# Side-chain replacements in a minibinder for a bacterial mRNA interferase

The target is a bacterial mRNA interferase: MRKRGEIWLADLNPRRGTEPGKTRPVLIVQAQALLDAGHPSTLIIPLSTQLIDDAEPLRLRMTAQGKLRKDSDLLVDQLRAIDNQRLIEGPLTRLTTIQLRAVTHALKEVMDLG

The starting minibinder is: SMKERQAVLRKVAEENGPEKMFEVMKKFAEAIAKATGEDYKNVMYTHLFLAEIDGIITAEEYLKFVKEVMKN

The predicted pose of the binder on its target:
């Protein structure tokens, strides 16, 4: 059973087929109630090892932890739902409560609609 | 853009209620899916999640609308 805050490897092929078979770590941000109910798709935020400094809140820096072996940026503005079959392997690690709170805060800042 | 769509959805929800906002969201998602080839339901799940995060809808409304999308 997958948990909110876990990082998994996912197959994030472009739907238009422009770039093949890129696996990438993704952070699960899906509501736990939907994960527990077996909802067929999952809200995720992708990670990138191409680090860009001073890009908050669009990017949040993560230091390597657990099986996530490289420092990465969470690409907060690329949040999207993906089919569960695209989640290939995990968990590589799980964010702490403090880390996940920072992600939620960044999401709200990116969406700054009210 | 996503920001612009969420601003429209907020205004609709405030003026006409969450059910009307959901109908407008479906129109946005239909257009996005057609234009990009993305799966319509996944476009809806993304927009609903962001609407709940931004406070446009409650957690209860979010789960209700997700169930509606699943059943289509």
């Amino acid at each position: 059973m997958r948990k909110r805050g876990e990082i998994w490897l996912a197959d994030l092929n472009p739907r238009r087929g422009t770039e093949p078979g890129k696996t990438r770590p993704v952070l699960i941000v899906q509501a736990q109630a939907l994960l527990d109910a077996g909802h067929p798709s999952t809200l995720i935020i992708p990670l990138s090892t191409q680090l860009i400094d001073d890009a908050e809140p669009l990017r949040l820096r993560m230091t390597a932890q657990g099986k996530l072996r490289k420092d990465s940026d969470l690409l907060v503005d690329q949040l999207r739902a993906i089919d569960n079959q695209r989640l290939i392997e995990g968990p590589l690690t799980r964010l702490t409560t403090i880390q996940l709170r920072a992600v939620t805060h960044a999401l709200k800042e990116v969406m700054d609609l009210g | 853009s996503m920001k612009e769509r969420q601003a429209v959805l907020r205004k609709v929800a405030e003026e006409n209620g969450p059910e009307k906002m959901f109908e407008v969201m479906k129109k946005f998602a239909e257009a996005i899916a057609k234009a990009t080839g993305e799966d319509y339901k996944n476009v809806m799940y993304t927009h609903l999640f962001l609407a709940e995060i931004d406070g446009i809808i409650t957690a209860e409304e979010y789960l209700k609308f997700v169930k509606e999308v699943m059943k289509n």

All structures here are computed, as is every verdict on whether a replacement strengthens, weakens or maintains binding; nothing is measured.

## A59F

The first mutant puts phenylalanine in place of A59 in binder helix 4, where alanine makes no consistent contact with the target. The replacement is predicted to be strongly beneficial, and this mutant becomes the current lead. F59 rests against target A31, so the larger side chain probably covers a nonpolar spot that a methyl group cannot reach.

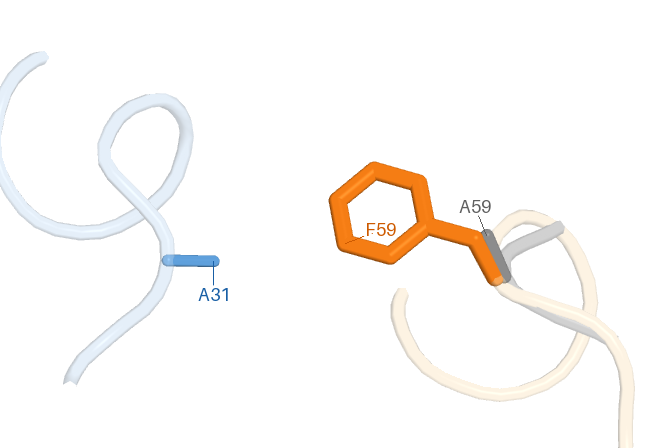
A59F is shown beside target A31, with the old side chain in gray, the new one in orange and the target residue in blue. Throughout, dashed lines are the polar contacts of just the one model drawn; only those that persist from model to model count as bonds in the text.

## N42S

Binder N42, in helix 3, hydrogen-bonds to target S41 and D83 and lies against A81 and I82. Shortening it to serine is predicted to be strongly deleterious relative to the current lead. S42 only grazes target A81. Binder T46 also loses its hydrogen bond to the A81 backbone, although binder F49 gains contact with target L107. Serine is polar, but it seems unable to reach asparagine's partners.

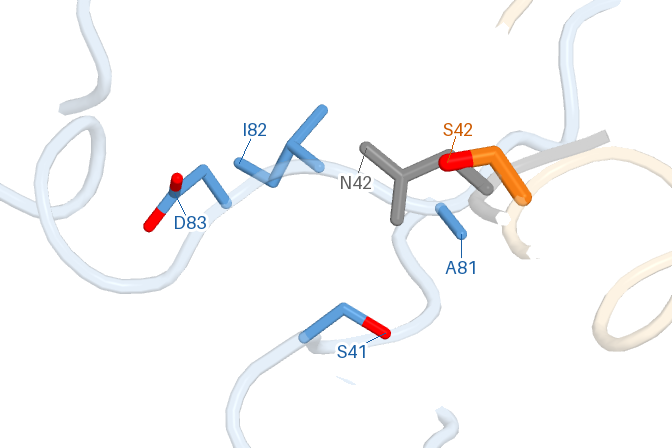
N42S is shown with target S41, A81, I82 and D83.

## F49E

Glutamate replaces binder F49, a helix 3 residue that sits among target V29, L43 and L79. The predicted effect is strongly deleterious, so phenylalanine stays. The mutant cannot be placed reliably on the target, which leaves its contacts unknown. A likely cause is the cost of burying a carboxylate in a hydrophobic patch while giving up the ring that covers it.

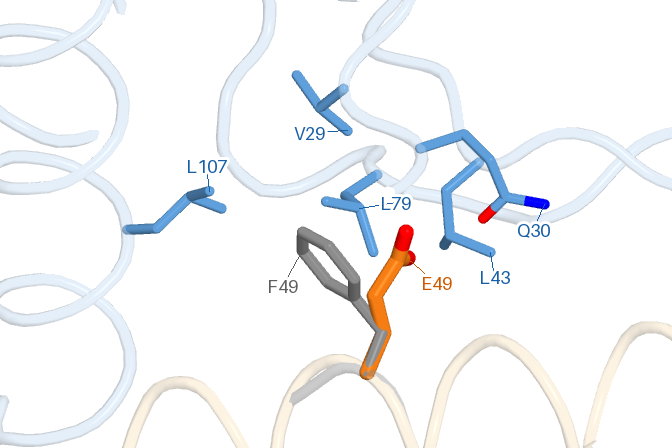
F49E is overlaid on the current lead's pose, with target V29, Q30, L43, L79 and L107.

## N42M

This mutant swaps the amide of binder N42, which bonds to target S41 and D83, for a flexible, nonpolar methionine. It is predicted to be highly deleterious. M42 still touches target S41, A81, I82 and D83, and binder F49 picks up target L107, but the hydrogen bonds from position 42 are gone. Filling the space apparently does not make up for leaving those polar groups without their partner.

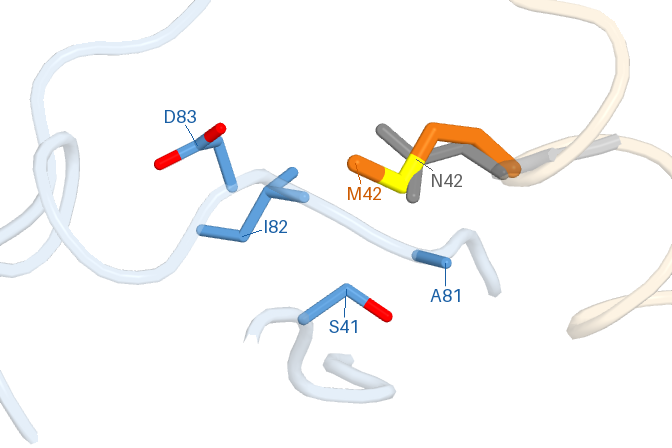
N42M appears among target S41, A81, I82 and D83.

## T46E

One turn along helix 3, binder T46 touches target L79 and R80 and hydrogen-bonds to the backbone of A81. Changing it to glutamate is predicted to be severely deleterious, and the current lead keeps threonine. The modelled complex is too uncertain to read contacts from. Threonine lies close against a target strand, where a longer, charged side chain probably has too little room and cannot reproduce the backbone bond.

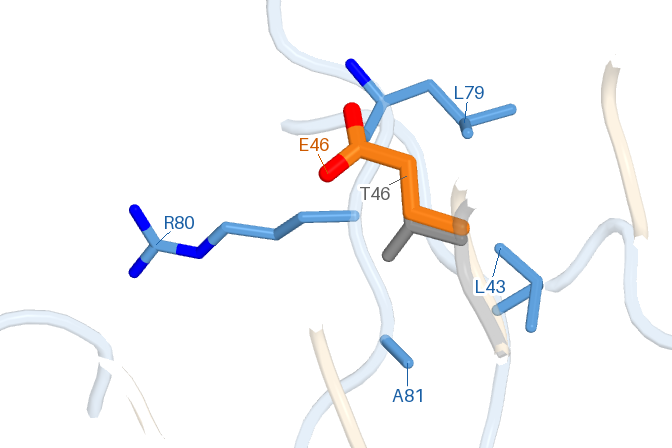
T46E is superimposed on the current lead's pose, beside target L43, L79, R80 and A81.

## M70L

Near the end of binder helix 4, M70 leans on target H39. Leucine here is predicted to be beneficial, and it joins A59F in the current lead. L70 keeps the contact with H39 and adds target P40. Its branched, less flexible side chain may fit this target loop more snugly and lose less freedom on binding.

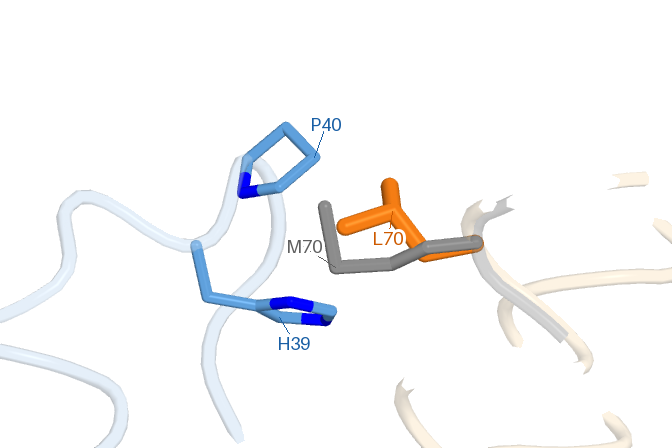
M70L is shown next to target H39 and P40.

## N42D

Aspartate keeps the shape of binder N42 but turns the amide that bonds to target S41 and D83 into a carboxylate. The replacement is predicted to be strongly deleterious, and no dependable bound arrangement emerges. Charged aspartate cannot donate a side-chain hydrogen bond and would probably repel target D83. Together with serine and methionine, it suggests that this site needs both asparagine's reach and its donor group.

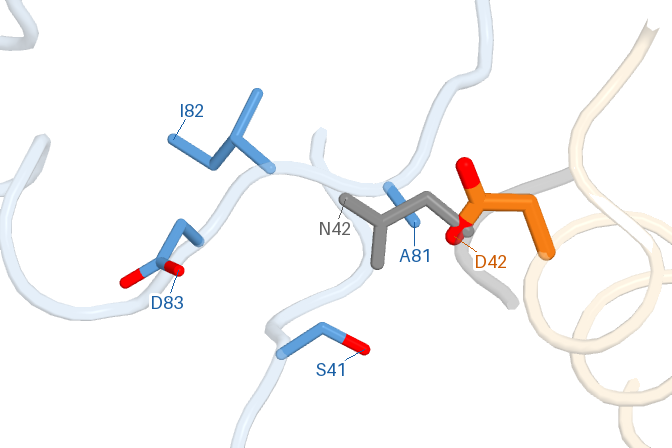
N42D is drawn with target S41, A81, I82 and D83.

## F59P

Proline takes the place of binder F59, whose ring rests on target A31. This mutant is predicted to be deleterious, so F59 remains. P59 makes no lasting contact with the target, while binder K3 gains one with target D112. Losing the A31 contact is the simplest explanation and agrees with the comparison between alanine and phenylalanine. Proline's constrained backbone could also alter helix 4.

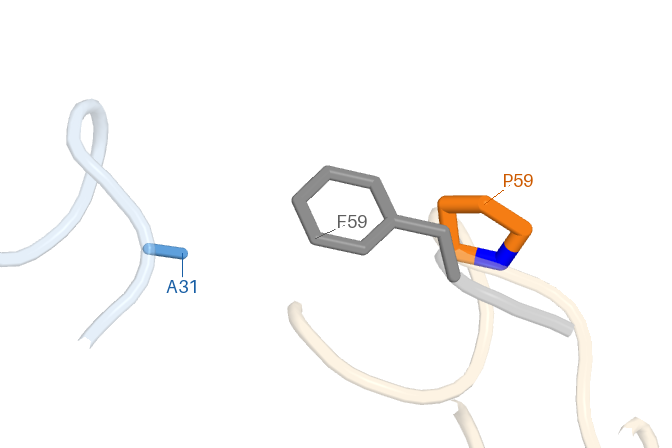
F59P is shown alongside target A31.

## T46Q

Here binder T46, which lies against target R80 and bonds to the A81 backbone, becomes glutamine. The prediction is strongly deleterious, and the replacement is dropped. As with glutamate, the mutant has no trustworthy placement on the target. Because glutamine is uncharged, charge alone is unlikely to explain both results. Their shared extra length, or the loss of threonine's hydroxyl, is a more plausible cause.

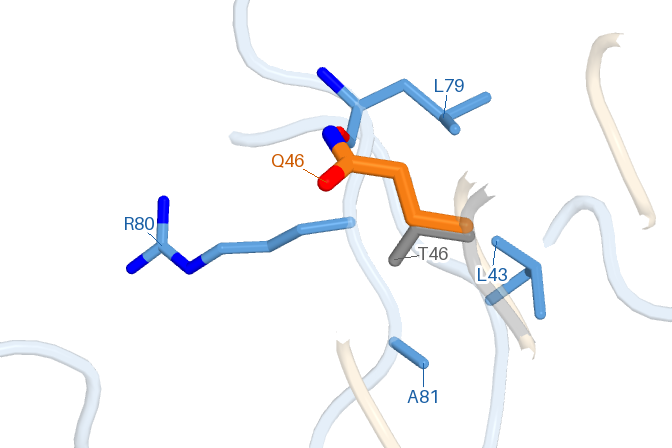
T46Q is laid over the current lead's pose, with target L43, L79, R80 and A81.

## D54L

Binder D54, in helix 3, touches target M111 and holds its negative charge near that of target D112. Replacing it with leucine is predicted to be beneficial, and the current lead now carries A59F, M70L and D54L. L54 retains the M111 contact without placing two like charges together. The gain probably comes from relieving that repulsion and giving methionine a nonpolar neighbor, though this one mutant cannot separate the two effects.

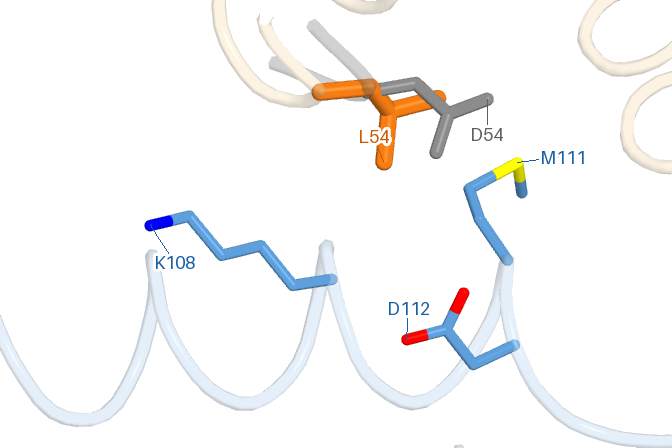
D54L appears with target K108, M111 and D112.

## L50F

This mutant enlarges binder L50, which sits against target L79 and M111, to phenylalanine. It is predicted to be deleterious, and leucine is kept. F50 touches both original partners and reaches target L107, as do binder F49 and I53. The added contacts do not explain the loss. Perhaps the rigid ring crowds a space that leucine already fills well.

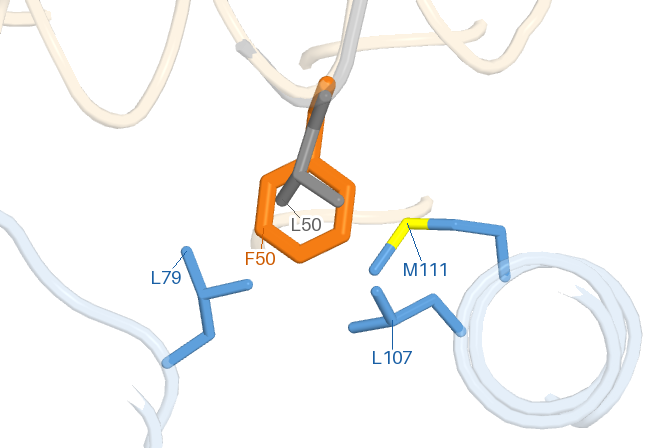
L50F is shown among target L79, L107 and M111.

## Y45I

Binder Y45 extends from helix 3 across target H39, S41 and A81. Isoleucine in its place is predicted to be highly deleterious, leaving the current lead unchanged. I45 merely brushes target Q30, H39 and S41. Other binder residues lose partners too: N42 its hydrogen bond to target D83, T46 its contact with target R80, and L70 its contact with target P40. New contacts from binder Q6 to target M111 and binder F49 to target L107 do not compensate. The broad tyrosine ring seems to help seat this whole part of the interface.

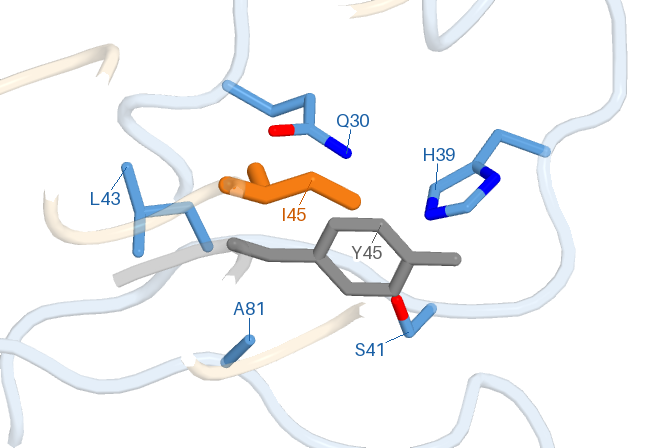
Y45I is drawn beside target Q30, H39, S41, L43 and A81.

## K3L

In helix 1, binder K3 lies along target M111, L113 and G114 and hydrogen-bonds to the backbone of the latter two. A change to leucine is predicted to be neutral and is not carried forward. L3 touches the same residues without the hydrogen bonds, and binder Q6 gains contact with target M111. Those bonds may be worth little because they form at the end of the target chain, which is probably mobile and exposed to water.

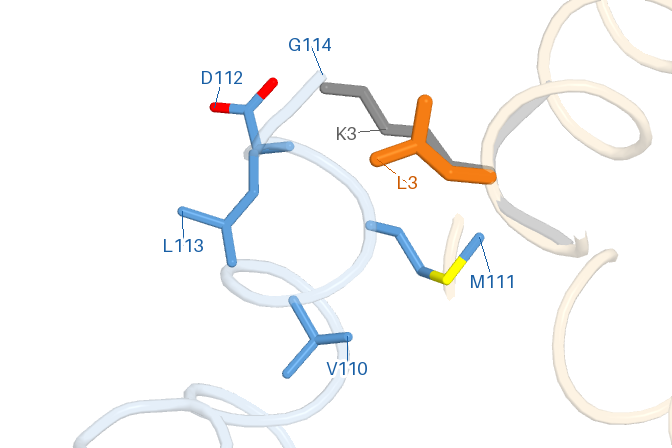
K3L is shown with target V110, M111, D112, L113 and G114.

## T46I

Isoleucine keeps the beta branching of binder T46 but is larger and has no hydroxyl; the threonine touches target L79 and R80 and bonds to the A81 backbone. The replacement is predicted to be deleterious, so T46 stays. I46 contacts only target R80. Binder N42 now bonds to the A81 backbone and lets go of its bonds to target S41 and D83. Farther away, binder E38 comes near the like-charged target E19, and binder K3 bonds to the backbone of target D112. With the glutamate and glutamine results, this suggests that a compact hydroxyl side chain suits the site, perhaps partly by keeping the neighboring hydrogen bonds in order.

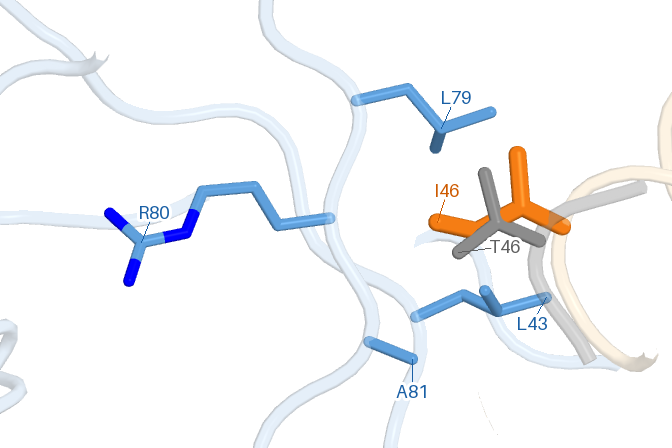
T46I appears next to target L43, L79, R80 and A81.

## K3H

Histidine replaces binder K3, which contacts target M111 and bonds to the backbone of L113 and G114. The predicted effect is neutral, and the current lead keeps lysine. H3 touches target M111 and G114 and hydrogen-bonds to the backbone of each. The target's tail appears to offer alternative partners of similar value.

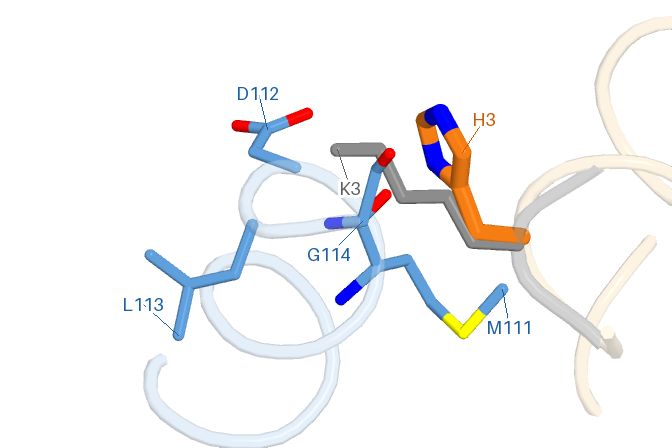
K3H is shown beside target M111, D112, L113 and G114.

## K3I

This mutant exchanges binder K3, with its backbone bonds to target L113 and G114, for a branched, nonpolar isoleucine. It is predicted to be neutral and is not adopted. Like leucine, I3 rests on target M111, L113 and G114 without hydrogen bonds, while binder Q6 picks up target M111. This supports the idea that lysine's amino group contributes little.

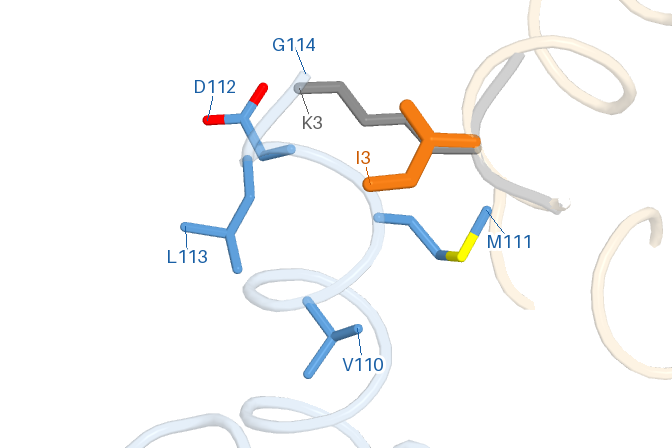
K3I is drawn with target V110, M111, D112, L113 and G114.

## K67E

Binder K67, in helix 4, has no persistent contact with the target. Reversing its charge with glutamate is predicted to be neutral, so the current lead stands. E67 does not engage the target either. The position probably faces solvent, where either charge is comfortable.

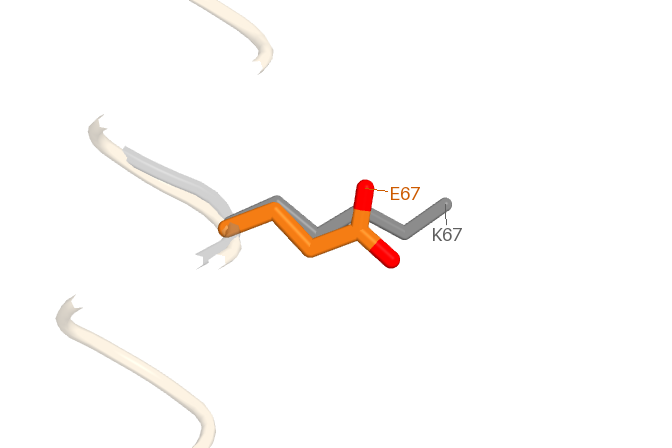
K67E is shown with no target residue near enough to draw.

## V66T

Threonine puts a hydroxyl in place of one methyl group of binder V66, which touches target L34. The prediction is neutral, and valine is retained. T66 still meets L34, and binder T46 gains contact with target L43. The two side chains have almost the same shape, which seems to be enough here despite the added polarity.

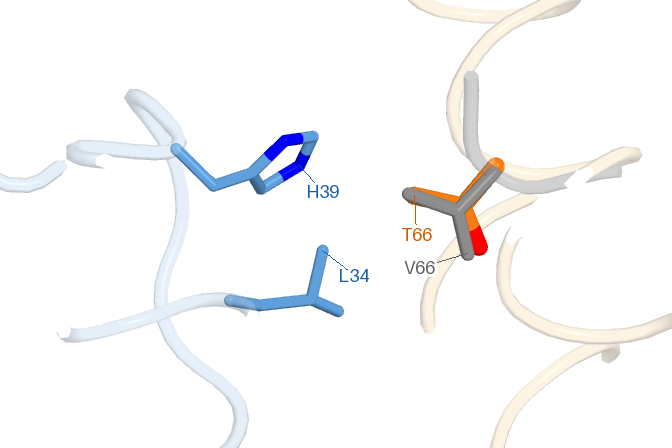
V66T appears beside target L34 and H39.

## K3D

Aspartate shortens binder K3 and reverses its charge where it meets target M111, L113 and G114. This replacement is predicted to be neutral, and lysine stays. D3 touches target M111 and G114 and bonds to the G114 backbone, while binder T46 adds contact with target L43. Since nonpolar, aromatic and acidic residues all perform about as well as lysine, position 3 probably matters little to predicted binding.

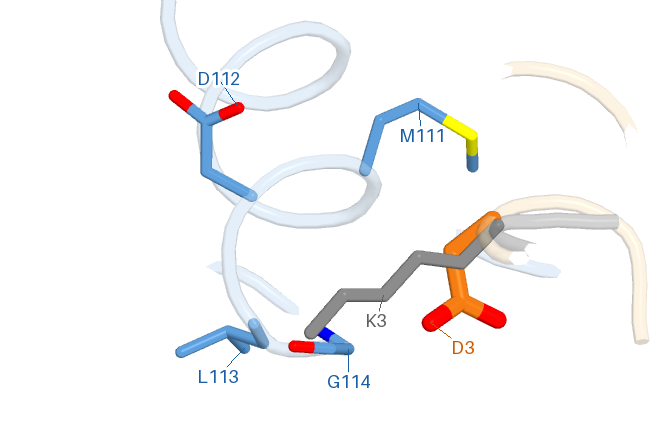
K3D is shown with target M111, D112, L113 and G114.

## A59F, M70L and D54L together

The best design overall carries these three replacements, which together are predicted to be strongly beneficial relative to the start, and its interface is modelled with confidence.

Its sequence is: SMKERQAVLRKVAEENGPEKMFEVMKKFAEAIAKATGEDYKNVMYTHLFLAEILGIITFEEYLKFVKEVLKN

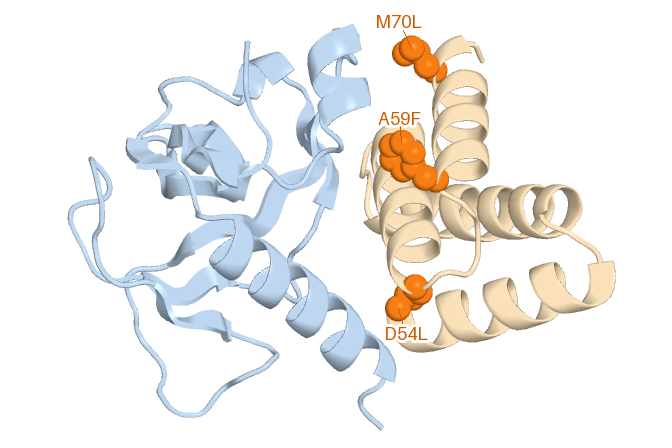
The whole final complex is shown with the target in pale blue, the binder in pale orange and the side chains from D54L, A59F and M70L as orange spheres.

## What this target wants from a binder

The predictions favor a precise polar fit between binder helix 3 and the target's strands. That means asparagine at binder position 42, bonding to target S41 and D83, and threonine at 46, bonding to the backbone of target A81. Around them, they favor tyrosine at binder position 45 over target H39 and S41, phenylalanine at 49 in the patch formed by target V29, L43 and L79, and leucine at 50 against target L79 and M111.

Beyond this core, nonpolar side chains are preferred: leucine at binder position 54 by target M111, phenylalanine at 59 on target A31, and leucine at 70 against target H39 and P40. Binder positions 3, 66 and 67 tolerate the replacements tried.

The predictions argue against acidic residues at binder positions 42, 46, 49 and 54, against giving up the hydrogen bonds at 42 and 46, and against removing the rings at 45 and 59. They also disfavor the larger side chains tried at 46 and 50, even when, as at 50, the extra bulk touches more of the target.